# Side chains at the interface of a NERD domain-containing protein

The target is a NERD domain-containing protein from *Flavobacterium*.

Target sequence: MIQSLREAFPNIEANCLKTITDKHTFVFEAETVLFVSSKESWHLHIENKSNAEFYFIQNDDCVMKKVKGGQCDYVICNNQDVFFTEVKVAKGNQANHRKDAYSQLENTFKYYSKLIDFDPYSLNAVVCFPSKRRIVSASKSTKRKEFKDAYKLNLIESNYISFE

Starting binder sequence: MRNKKEKLSPSGRLRVVWGAAKDKKGEKRVAVALYDVETDKRVFTPENNFLTVEQLLKFGITQEEIDEALRQ

Backbone model:
């Protein structure tokens, strides 16, 4: 994965990519991503059970800075699994927020897939609604089938991502 | 941090608090604390509370507000 990212985006490690080995990472999405403690307010929890390297990519206003169309917030990956991730913080009207997130995730995947062969990887598209409880579910949207059939993307709603 | 000011960040997600403080070398800098608007919990206060001008501007603190804090 990291070699494909370097080839696709030569400056990614200097600007947009963080390599993480921590067991737990807590993310707060704002004007920029904030890495916070479990005791602070957070939106997304990443559990890295083996402490192996995983990559946290700030995509919006970083990798895709000059790219038109919707951009998802993050790409979170290791050598097996890829999570295209959009955090939707706003209260109310979740249906509209889901619709926007699907467009952002799809456009981001299409952009990356022009430059990276994702065939070796398990692919996930994540819509994150912040919650005090851990939430992980397959999307109930008709978009789930579309994403799977067109892109091999597993469309999920989750505030939790895990790496073995 | 002296003469604290606060405002909402551009996204409306953060209550941004800033003011003048001294770094470890005794030099005057702008310090920042960030709070989640929804929960009023602290989200981010870096150990030294010092961000770049570019970062301060991203959180909605204008150059004029930076300059004013440093004059205090």
């Amino acid at each position: 994965m990291i070699q494909s990212l370097r080839e696709a985006f030569p400056n990614i490690e200097a600007n947009c990519l963080k390599t993480i080995t921590d067991k737990h990472t807590f993310v707060f999405e704002a004007e920029t991503v904030l890495f916070v403690s479990s005791k602070e307010s957070w939106h997304l929890h990443i559990e890295n059970k083996s402490n192996a390297e995983f990559y946290f990519i700030q995509n919006d206003d970083c990798v895709m800075k000059k790219v038109k169309g919707g951009q998802c917030d993050y790409v979170i990956c290791n050598n097996q699994d890829v999570f295209f991730t959009e955090v939707k913080v706003a209260k109310g009207n979740q249906a509209n927020h889901r619709k926007d997130a699907y467009s952002q995730l799809e456009n981001t995947f299409k952009y990356y897939s022009k430059l990276i062969d994702f065939d070796p990887y398990s692919l996930n598209a994540v819509v994150c609604f912040p919650s005090k409880r851990r939430i992980v579910s397959a999307s109930k949207s008709t978009k789930r089938k579309e994403f799977k059939d067109a892109y091999k993307l597993n469309l999920i709603e989750s505030n939790y991502i895990s790496f073995e | 941090m002296r003469n604290k000011k606060e405002k909402l960040s551009p996204s409306g997600r953060l209550r941004v608090v800033w003011g003048a403080a001294k770094d470890k070398k005794g030099e005057k800098r702008v310090a920042v604390a960030l709070y989640d608007v929804e929960t009023d919990k602290r989200v981010f206060t870096p150990e030294n509370n010092f961000l770049t001008v570019e970062q301060l501007l991203k959180f909605g603190i204008t150059q004029e507000e930076i300059d004013e804090a440093l004059r205090q």

Every structure described here, and every judgement of better or worse binding, is computed from predicted complexes and has not been measured.

## Binder strand 2 and helix 1 against target residues 28 to 32

The opening candidate carries Arg13→Tyr/Phe59→His, one substitution in an N-terminal loop and one on helix 1. Per the model, binding relative to the template, here the starting design, moves neither up nor down, and the template is kept. Arg13 had hydrogen-bonded through its side chain to the backbone of target Glu29 and packed on target Val89; Tyr13 only grazes target Ala90. Phe59 had packed on target Glu31, whereas His59 reaches target Ala30, Glu31 and Thr32 and hydrogen-bonds to the backbone of Glu31. The pose also shifts, and binder Asp36 loses its hydrogen bond to target Ser41. Gains and losses may roughly cancel.

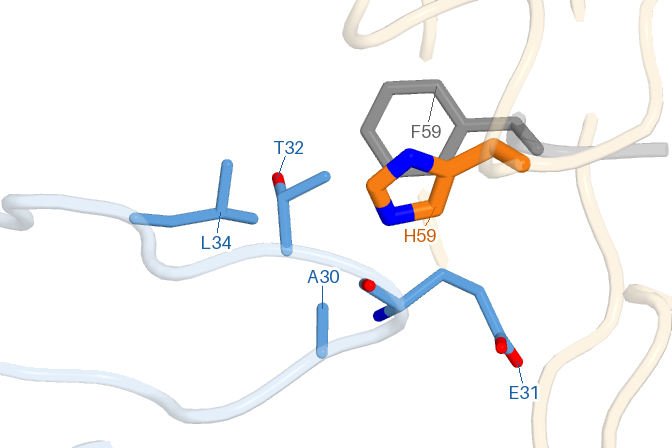
Close-up of Phe59→His with target residues Ala30, Glu31, Thr32 and Leu34, the old side chain in gray, the new one in orange and the target in blue. Only one of the repeated predictions is pictured each time, with dashes for its possible hydrogen bonds; only those that persist from model to model count as bonds in the text.

Leu14→Tyr/Phe59→Gln changes strand 2 and helix 1 together. One would expect this candidate to bind the target more weakly than the template, which stays in place. Tyr14 keeps Leu14's packing on target Phe28 and Ala30 and adds a side-chain hydrogen bond to the backbone of target Glu29. Gln59 still packs on target Glu31. Elsewhere, as the pose shifts, binder Arg13 loses its bond to the Glu29 backbone and Asp36 its bond to Ser41. Those lost polar contacts plausibly outweigh the new one.

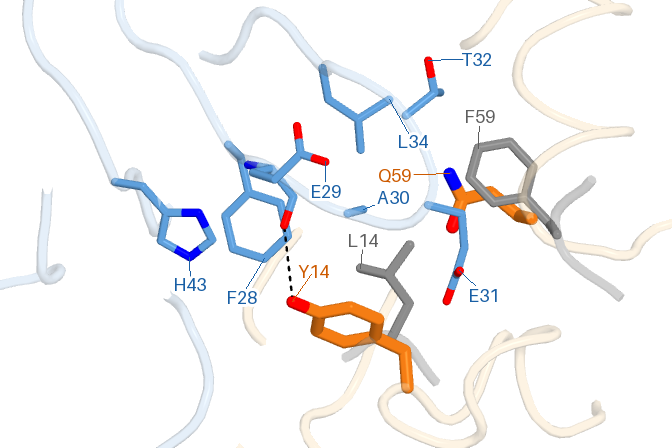
Close-up of Leu14→Tyr and Phe59→Gln with target residues Phe28 to Thr32, Leu34 and His43.

The next candidate combines Leu14→Val/Phe59→Tyr. With these substitutions the interaction is predicted to be strongly reinforced, and both are carried forward in a new template. Val14 retains packing on target Phe28 but gives up Ala30. Tyr59 spreads over target Ala30, Glu31 and Thr32, and hydrogen-bonds to both the backbone and the side chain of Thr32. A likely reason is that tyrosine pairs an aromatic ring with a polar hydroxyl, though the two changes are not separated here. Binder Thr39 also gains a hydrogen bond to target Ser41, and Glu54 a salt bridge with target Lys65.

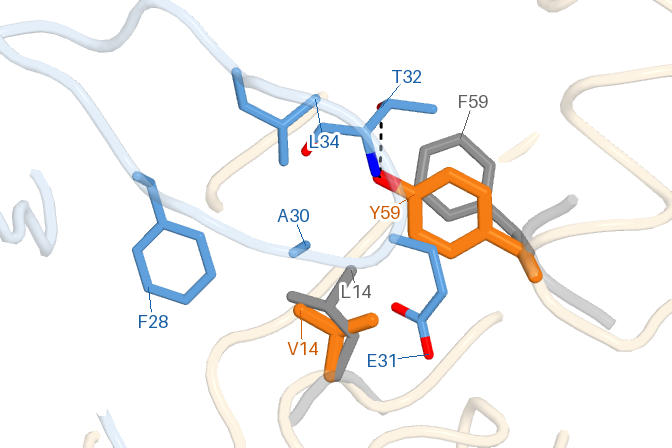
Close-up of Phe59→Tyr and Leu14→Val with target residues Phe28, Ala30, Glu31, Thr32 and Leu34.

## The binder loop at position 13 and its partners

Arg13→Val/Arg42→Pro alters two loop positions. With both in place, the binder plausibly binds the target much worse than the template, which is retained. In the template, Arg13 hydrogen-bonds to the backbone of target Glu29 and packs on Glu29 and Val89, while Arg42 makes only slight contact with target Glu40. The model settles on no reliable placement for the variant, so no new contacts can be read. Proline restricts the backbone, which may disturb the loop, but the pair does not show which change is responsible.

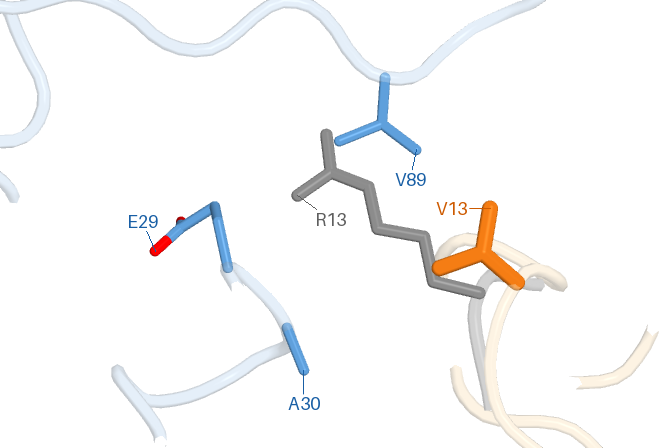
Close-up of Arg13→Val, laid onto the earlier design's pose, with target residues Glu29, Ala30 and Val89.

Arg13→Lys/Val43→Ile/Tyr59→Ala touches two loops and helix 1. Predicted affinity, with the template as reference, decreases sharply, and the template stands. Val43 had packed on target Phe28 and Leu34, and Tyr59 had supplied its packing and its hydrogen bonds to Thr32. Again the predicted placement is unreliable. Alanine has neither ring nor hydroxyl, so the loss of Tyr59's contacts is a reasonable suspect, though not an isolated one.

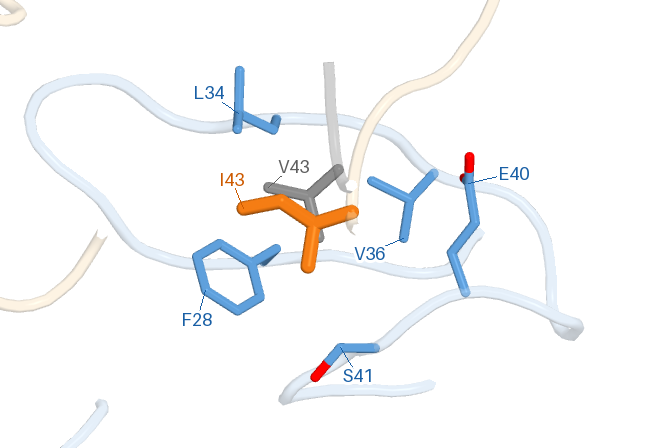
Close-up of Val43→Ile with target residues Phe28, Leu34, Val36, Glu40 and Ser41.

In Arg13→Lys/Leu34→Phe/Tyr59→Phe, the middle change lies on strand 3. This candidate is predicted to be a weaker binder than the template, so none of it is kept. Lys13 replaces the backbone hydrogen bond with a salt bridge to target Glu29 and still packs on Val89. Phe34 packs on target Leu34, as binder Leu34 did. Phe59 keeps all of Tyr59's packing but loses both hydrogen bonds to target Thr32, and binder Gln55 no longer packs on Thr32. The missing hydroxyl is the clearest loss, though three changes share the result.

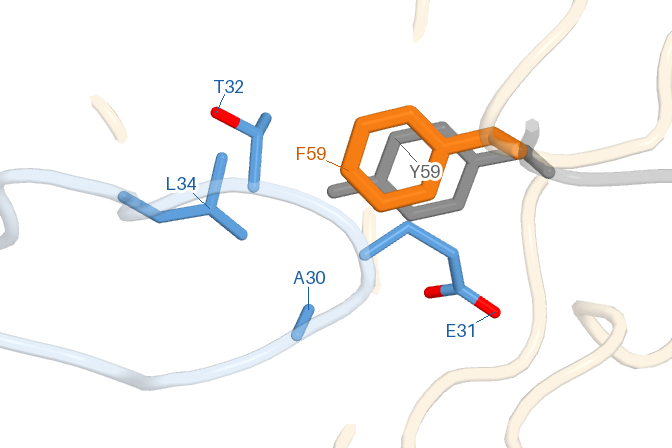
Close-up of Tyr59→Phe with target residues Ala30, Glu31, Thr32 and Leu34.

## Binder strand 3 and the charged contacts

Asp36→Gly/Lys58→Arg pairs a strand 3 position with one on helix 1. Per the model, binding moves downward relative to the template, which is unchanged. Asp36 had packed on target Phe28 and Ser41 and hydrogen-bonded to Ser41; Gly36, with no side chain, makes no steady contact. Arg58 preserves Lys58's salt bridge with target Asp61 and adds packing on Glu31 and a hydrogen bond to its backbone. The loss at position 36 therefore seems the likelier cause. Binder Thr39 also loses its hydrogen bond to Ser41.

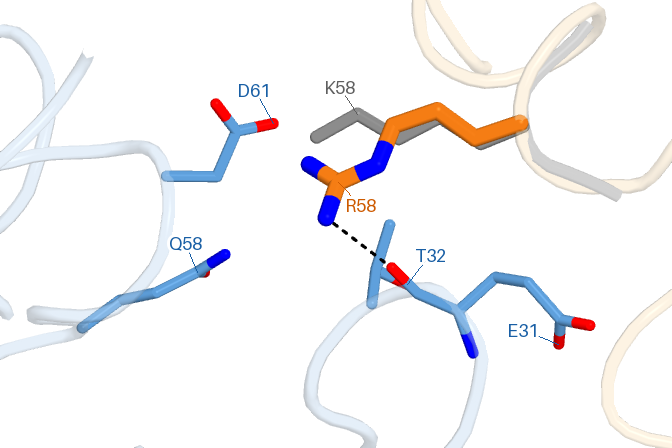
Close-up of Lys58→Arg with target residues Glu31, Thr32, Gln58 and Asp61.

Arg13→Ile/Lys41→Arg/Glu54→Asn changes two loop positions and one on helix 1. One would expect this candidate to bind the target more weakly than the template, which remains the reference. Ile13 trades the hydrogen bond to Glu29 for packing on target Phe28 and Val89. Arg41 hydrogen-bonds to the backbone of target Lys39, where Lys41 had packed on Glu40. Asn54, uncharged, cannot keep Glu54's salt bridge with target Lys65. Binder Glu38 also loses its salt bridge with target Lys91, so weakened charge pairing is a plausible reason.

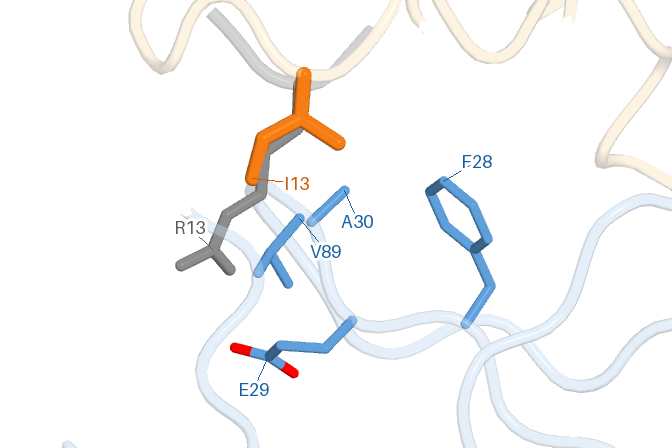
Close-up of Arg13→Ile with target residues Phe28, Glu29, Ala30 and Val89.

## Binder loops and strand 2 around Phe28 and Leu34

Pro10→Val/Val14→Phe/Phe44→Asn spans two loops and strand 2. With it the interaction is predicted to be badly undermined, and the template is kept. Val10 exchanges Pro10's packing on target Glu31 for a backbone hydrogen bond to the same residue. Phe14 packs on Phe28 and also on Ala30. Asn44 hardly meets target Leu34, on which Phe44 had packed, and binder Asp36 loses its contacts with Phe28 and Ser41. A polar side chain suits Leu34 poorly, which may contribute.

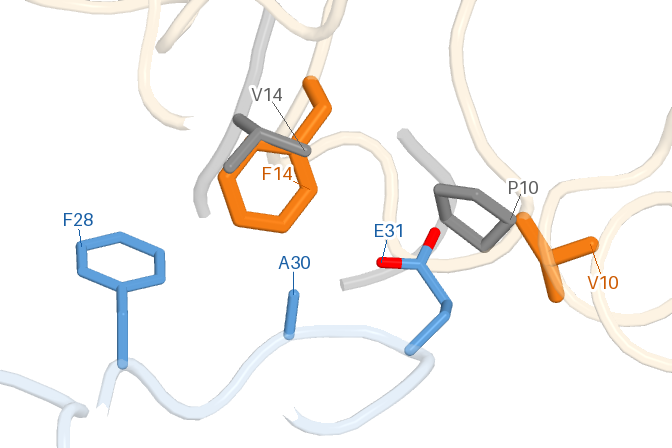
Close-up of Val14→Phe and Pro10→Val with target residues Phe28, Ala30 and Glu31.

Val43→Ile/Asp67→Tyr joins a loop change to one on helix 2. With these in place the binder plausibly binds the target worse, and the template holds. Yet Ile43 packs on target Phe28 and Leu34 just as Val43 did, neither Asp67 nor Tyr67 has a steady target contact, and binder Thr45 even gains packing on Leu34. The contacts do not explain this result.

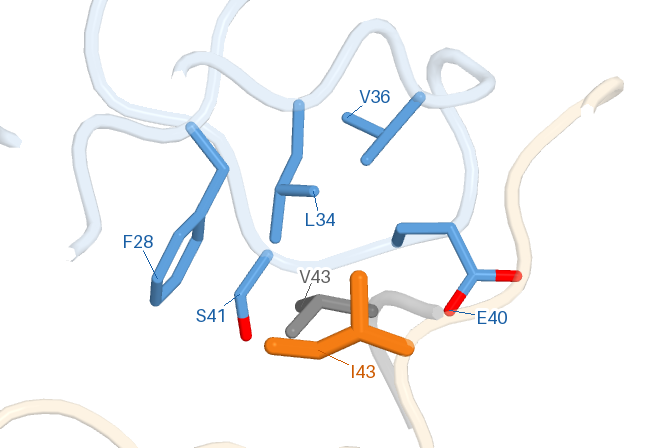
Close-up of Val43→Ile with target residues Phe28, Leu34, Val36, Glu40 and Ser41.

Pro10→Lys/Phe44→Tyr/Tyr59→Trp changes two loop residues and one on helix 1. Predicted affinity decreases sharply against the template, which is retained. The template's Pro10 packs on target Glu31, Phe44 on Leu34, and Tyr59 on Ala30, Glu31 and Thr32 with its hydrogen bonds. No dependable pose emerges for the variant, so its contacts cannot be compared. Tryptophan is bulkier than tyrosine and may fit poorly, but any of the three could be at fault.

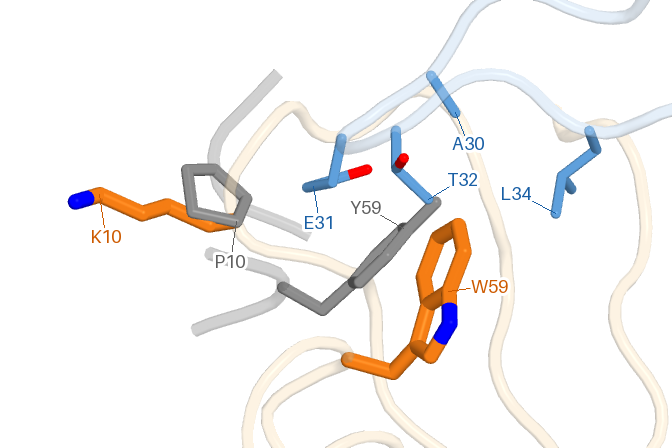
Close-up of Tyr59→Trp and Pro10→Lys with target residues Ala30, Glu31, Thr32 and Leu34.

## Binder positions 11 to 14 beside Glu31

Ser11→Thr/Val14→Thr places threonine in the N-terminal loop and on strand 2. The candidate is predicted to be a weaker binder than the template, and neither change is adopted. Thr11 keeps both of Ser11's hydrogen bonds to target Glu31 and adds packing there. Thr14 makes only faint contact with Phe28, Ala30 and Glu31, whereas Val14 packs on Phe28. The more polar side chain probably suits the aromatic Phe28 less well. Binder Thr39 also loses its hydrogen bond to Ser41.

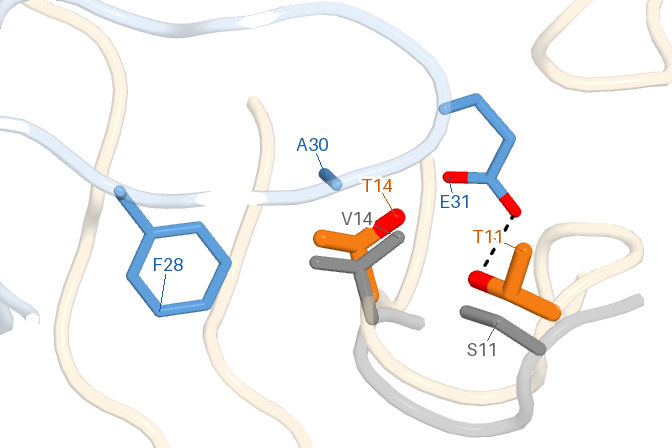
Close-up of Val14→Thr and Ser11→Thr with target residues Phe28, Ala30 and Glu31.

Arg13→His/Gln55→Leu alters the loop and helix 1. Per the model, binding moves far downward relative to the template, which stays. His13 still packs on target Val89 but loses Arg13's hydrogen bond to the Glu29 backbone. Leu55 hardly touches target Thr32, where Gln55 had packed. The pose shifts, and binder Glu54 loses its salt bridge with Lys65. Fewer polar contacts may explain the drop, with no way to divide the blame.

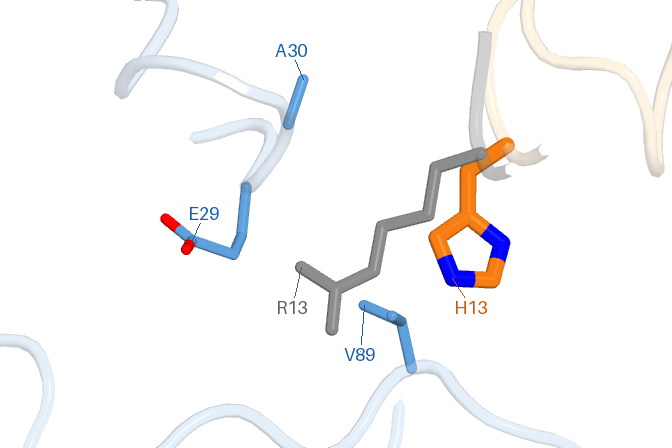
Close-up of Arg13→His with target residues Glu29, Ala30 and Val89.

## Binder position 43 and the helix 1 contacts

Val43→Tyr/Lys58→Asn/Tyr59→Gln combines a loop change with two neighbours on helix 1. One would expect this candidate to bind the target much more weakly than the template, which is kept. Val43's packing on Phe28 and Leu34, Lys58's salt bridge with Asp61, and Tyr59's contacts with Ala30, Glu31 and Thr32 are all put at risk, and the model finds no trustworthy pose. Asn58 lacks the positive charge needed to pair with Asp61, one plausible factor among three.

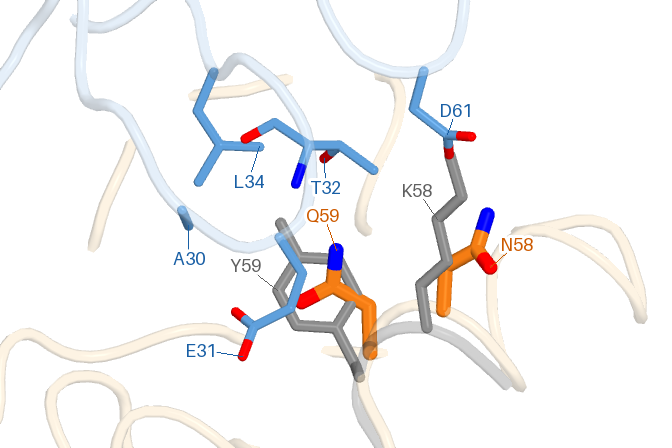
Close-up of Tyr59→Gln and Lys58→Asn, laid onto the earlier design's pose, with target residues Ala30, Glu31, Thr32, Leu34 and Asp61.

## Binder position 13 beside Phe28 and Val89

Arg13→Val/Ala31→Gly/Glu65→Gln changes the loop, strand 3 and helix 2. The interaction is predicted to be reinforced, and all three substitutions enter the new template. Val13 gives up the hydrogen bond to Glu29 and packs on target Phe28, Ala30 and Val89. Positions 31 and 65 have no steady target contact before or after. The small nonpolar side chain probably suits these neighbours, though an indirect effect of the other two changes cannot be excluded.

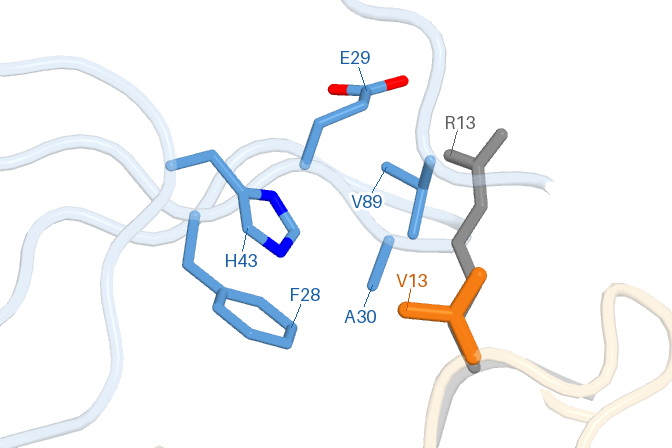
Close-up of Arg13→Val with target residues Phe28, Glu29, Ala30, His43 and Val89.

Val13→Ile/Asp36→Glu/Tyr59→Phe follows, in the loop, strand 3 and helix 1. With these in place, the binder plausibly binds the target much worse, and the template remains. Ile13 packs on Phe28 and Val89 but not Ala30. Glu36 keeps the hydrogen bond to Ser41 and loses the packing on it. Phe59 gains packing on target Leu34 but loses both hydrogen bonds to Thr32. That last loss is a plausible contributor, not a proven one.

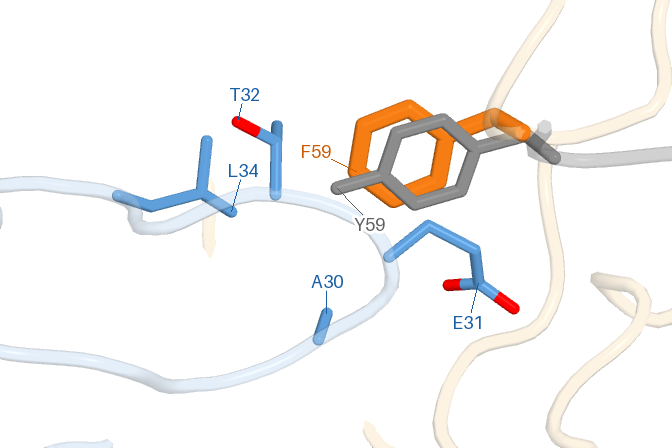
Close-up of Tyr59→Phe with target residues Ala30, Glu31, Thr32 and Leu34.

## The assembled interface

The best design overall is the candidate with Val13, Gly31 and Gln65, which also carries Val14 and Tyr59. It is predicted to bind far more strongly than the starting design.

Final binder sequence: MRNKKEKLSPSGVVRVVWGAAKDKKGEKRVGVALYDVETDKRVFTPENNFLTVEQLLKYGITQEQIDEALRQ

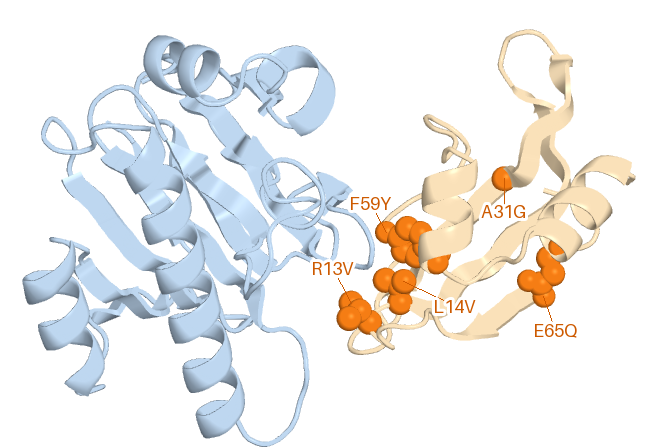
The whole final complex, with the target in pale blue, the binder in pale orange and the side chains that differ from the start as orange spheres.

## What this target wants from a binder

The predictions favor a nonpolar patch against target Phe28, Ala30, Leu34 and Val89, framed by polar and charged contacts. At binder position 14, valine belongs to the best design; tyrosine, phenylalanine and threonine all appear in weaker candidates. At position 13, valine is favored in its final setting, but it also occurs in a failed candidate beside Pro42, so context matters. Valine at 43 and phenylalanine at 44 are best left alone, since every candidate that changes them is predicted to be weaker.

Position 59 calls for tyrosine, which covers Ala30 to Thr32 and hydrogen-bonds to Thr32. Phenylalanine, alanine, glutamine and tryptophan each accompany a loss when they replace it, always with other changes. Asp36 should stay to meet Ser41: glycine removes the contact, and even glutamate appears in a much weaker candidate.

Around the edge, Ser9, Pro10 and Ser11 serve Glu31, while Glu38 pairs with Lys91 and Lys58 with Asp61. A positive charge at 58 looks sensible, though arginine there has been tried only alongside the loss of Asp36. What to avoid, on these predictions, is polar replacement of the nonpolar contacts, loss of Tyr59's hydroxyl, and proline at position 42, the last a caution rather than a settled rule.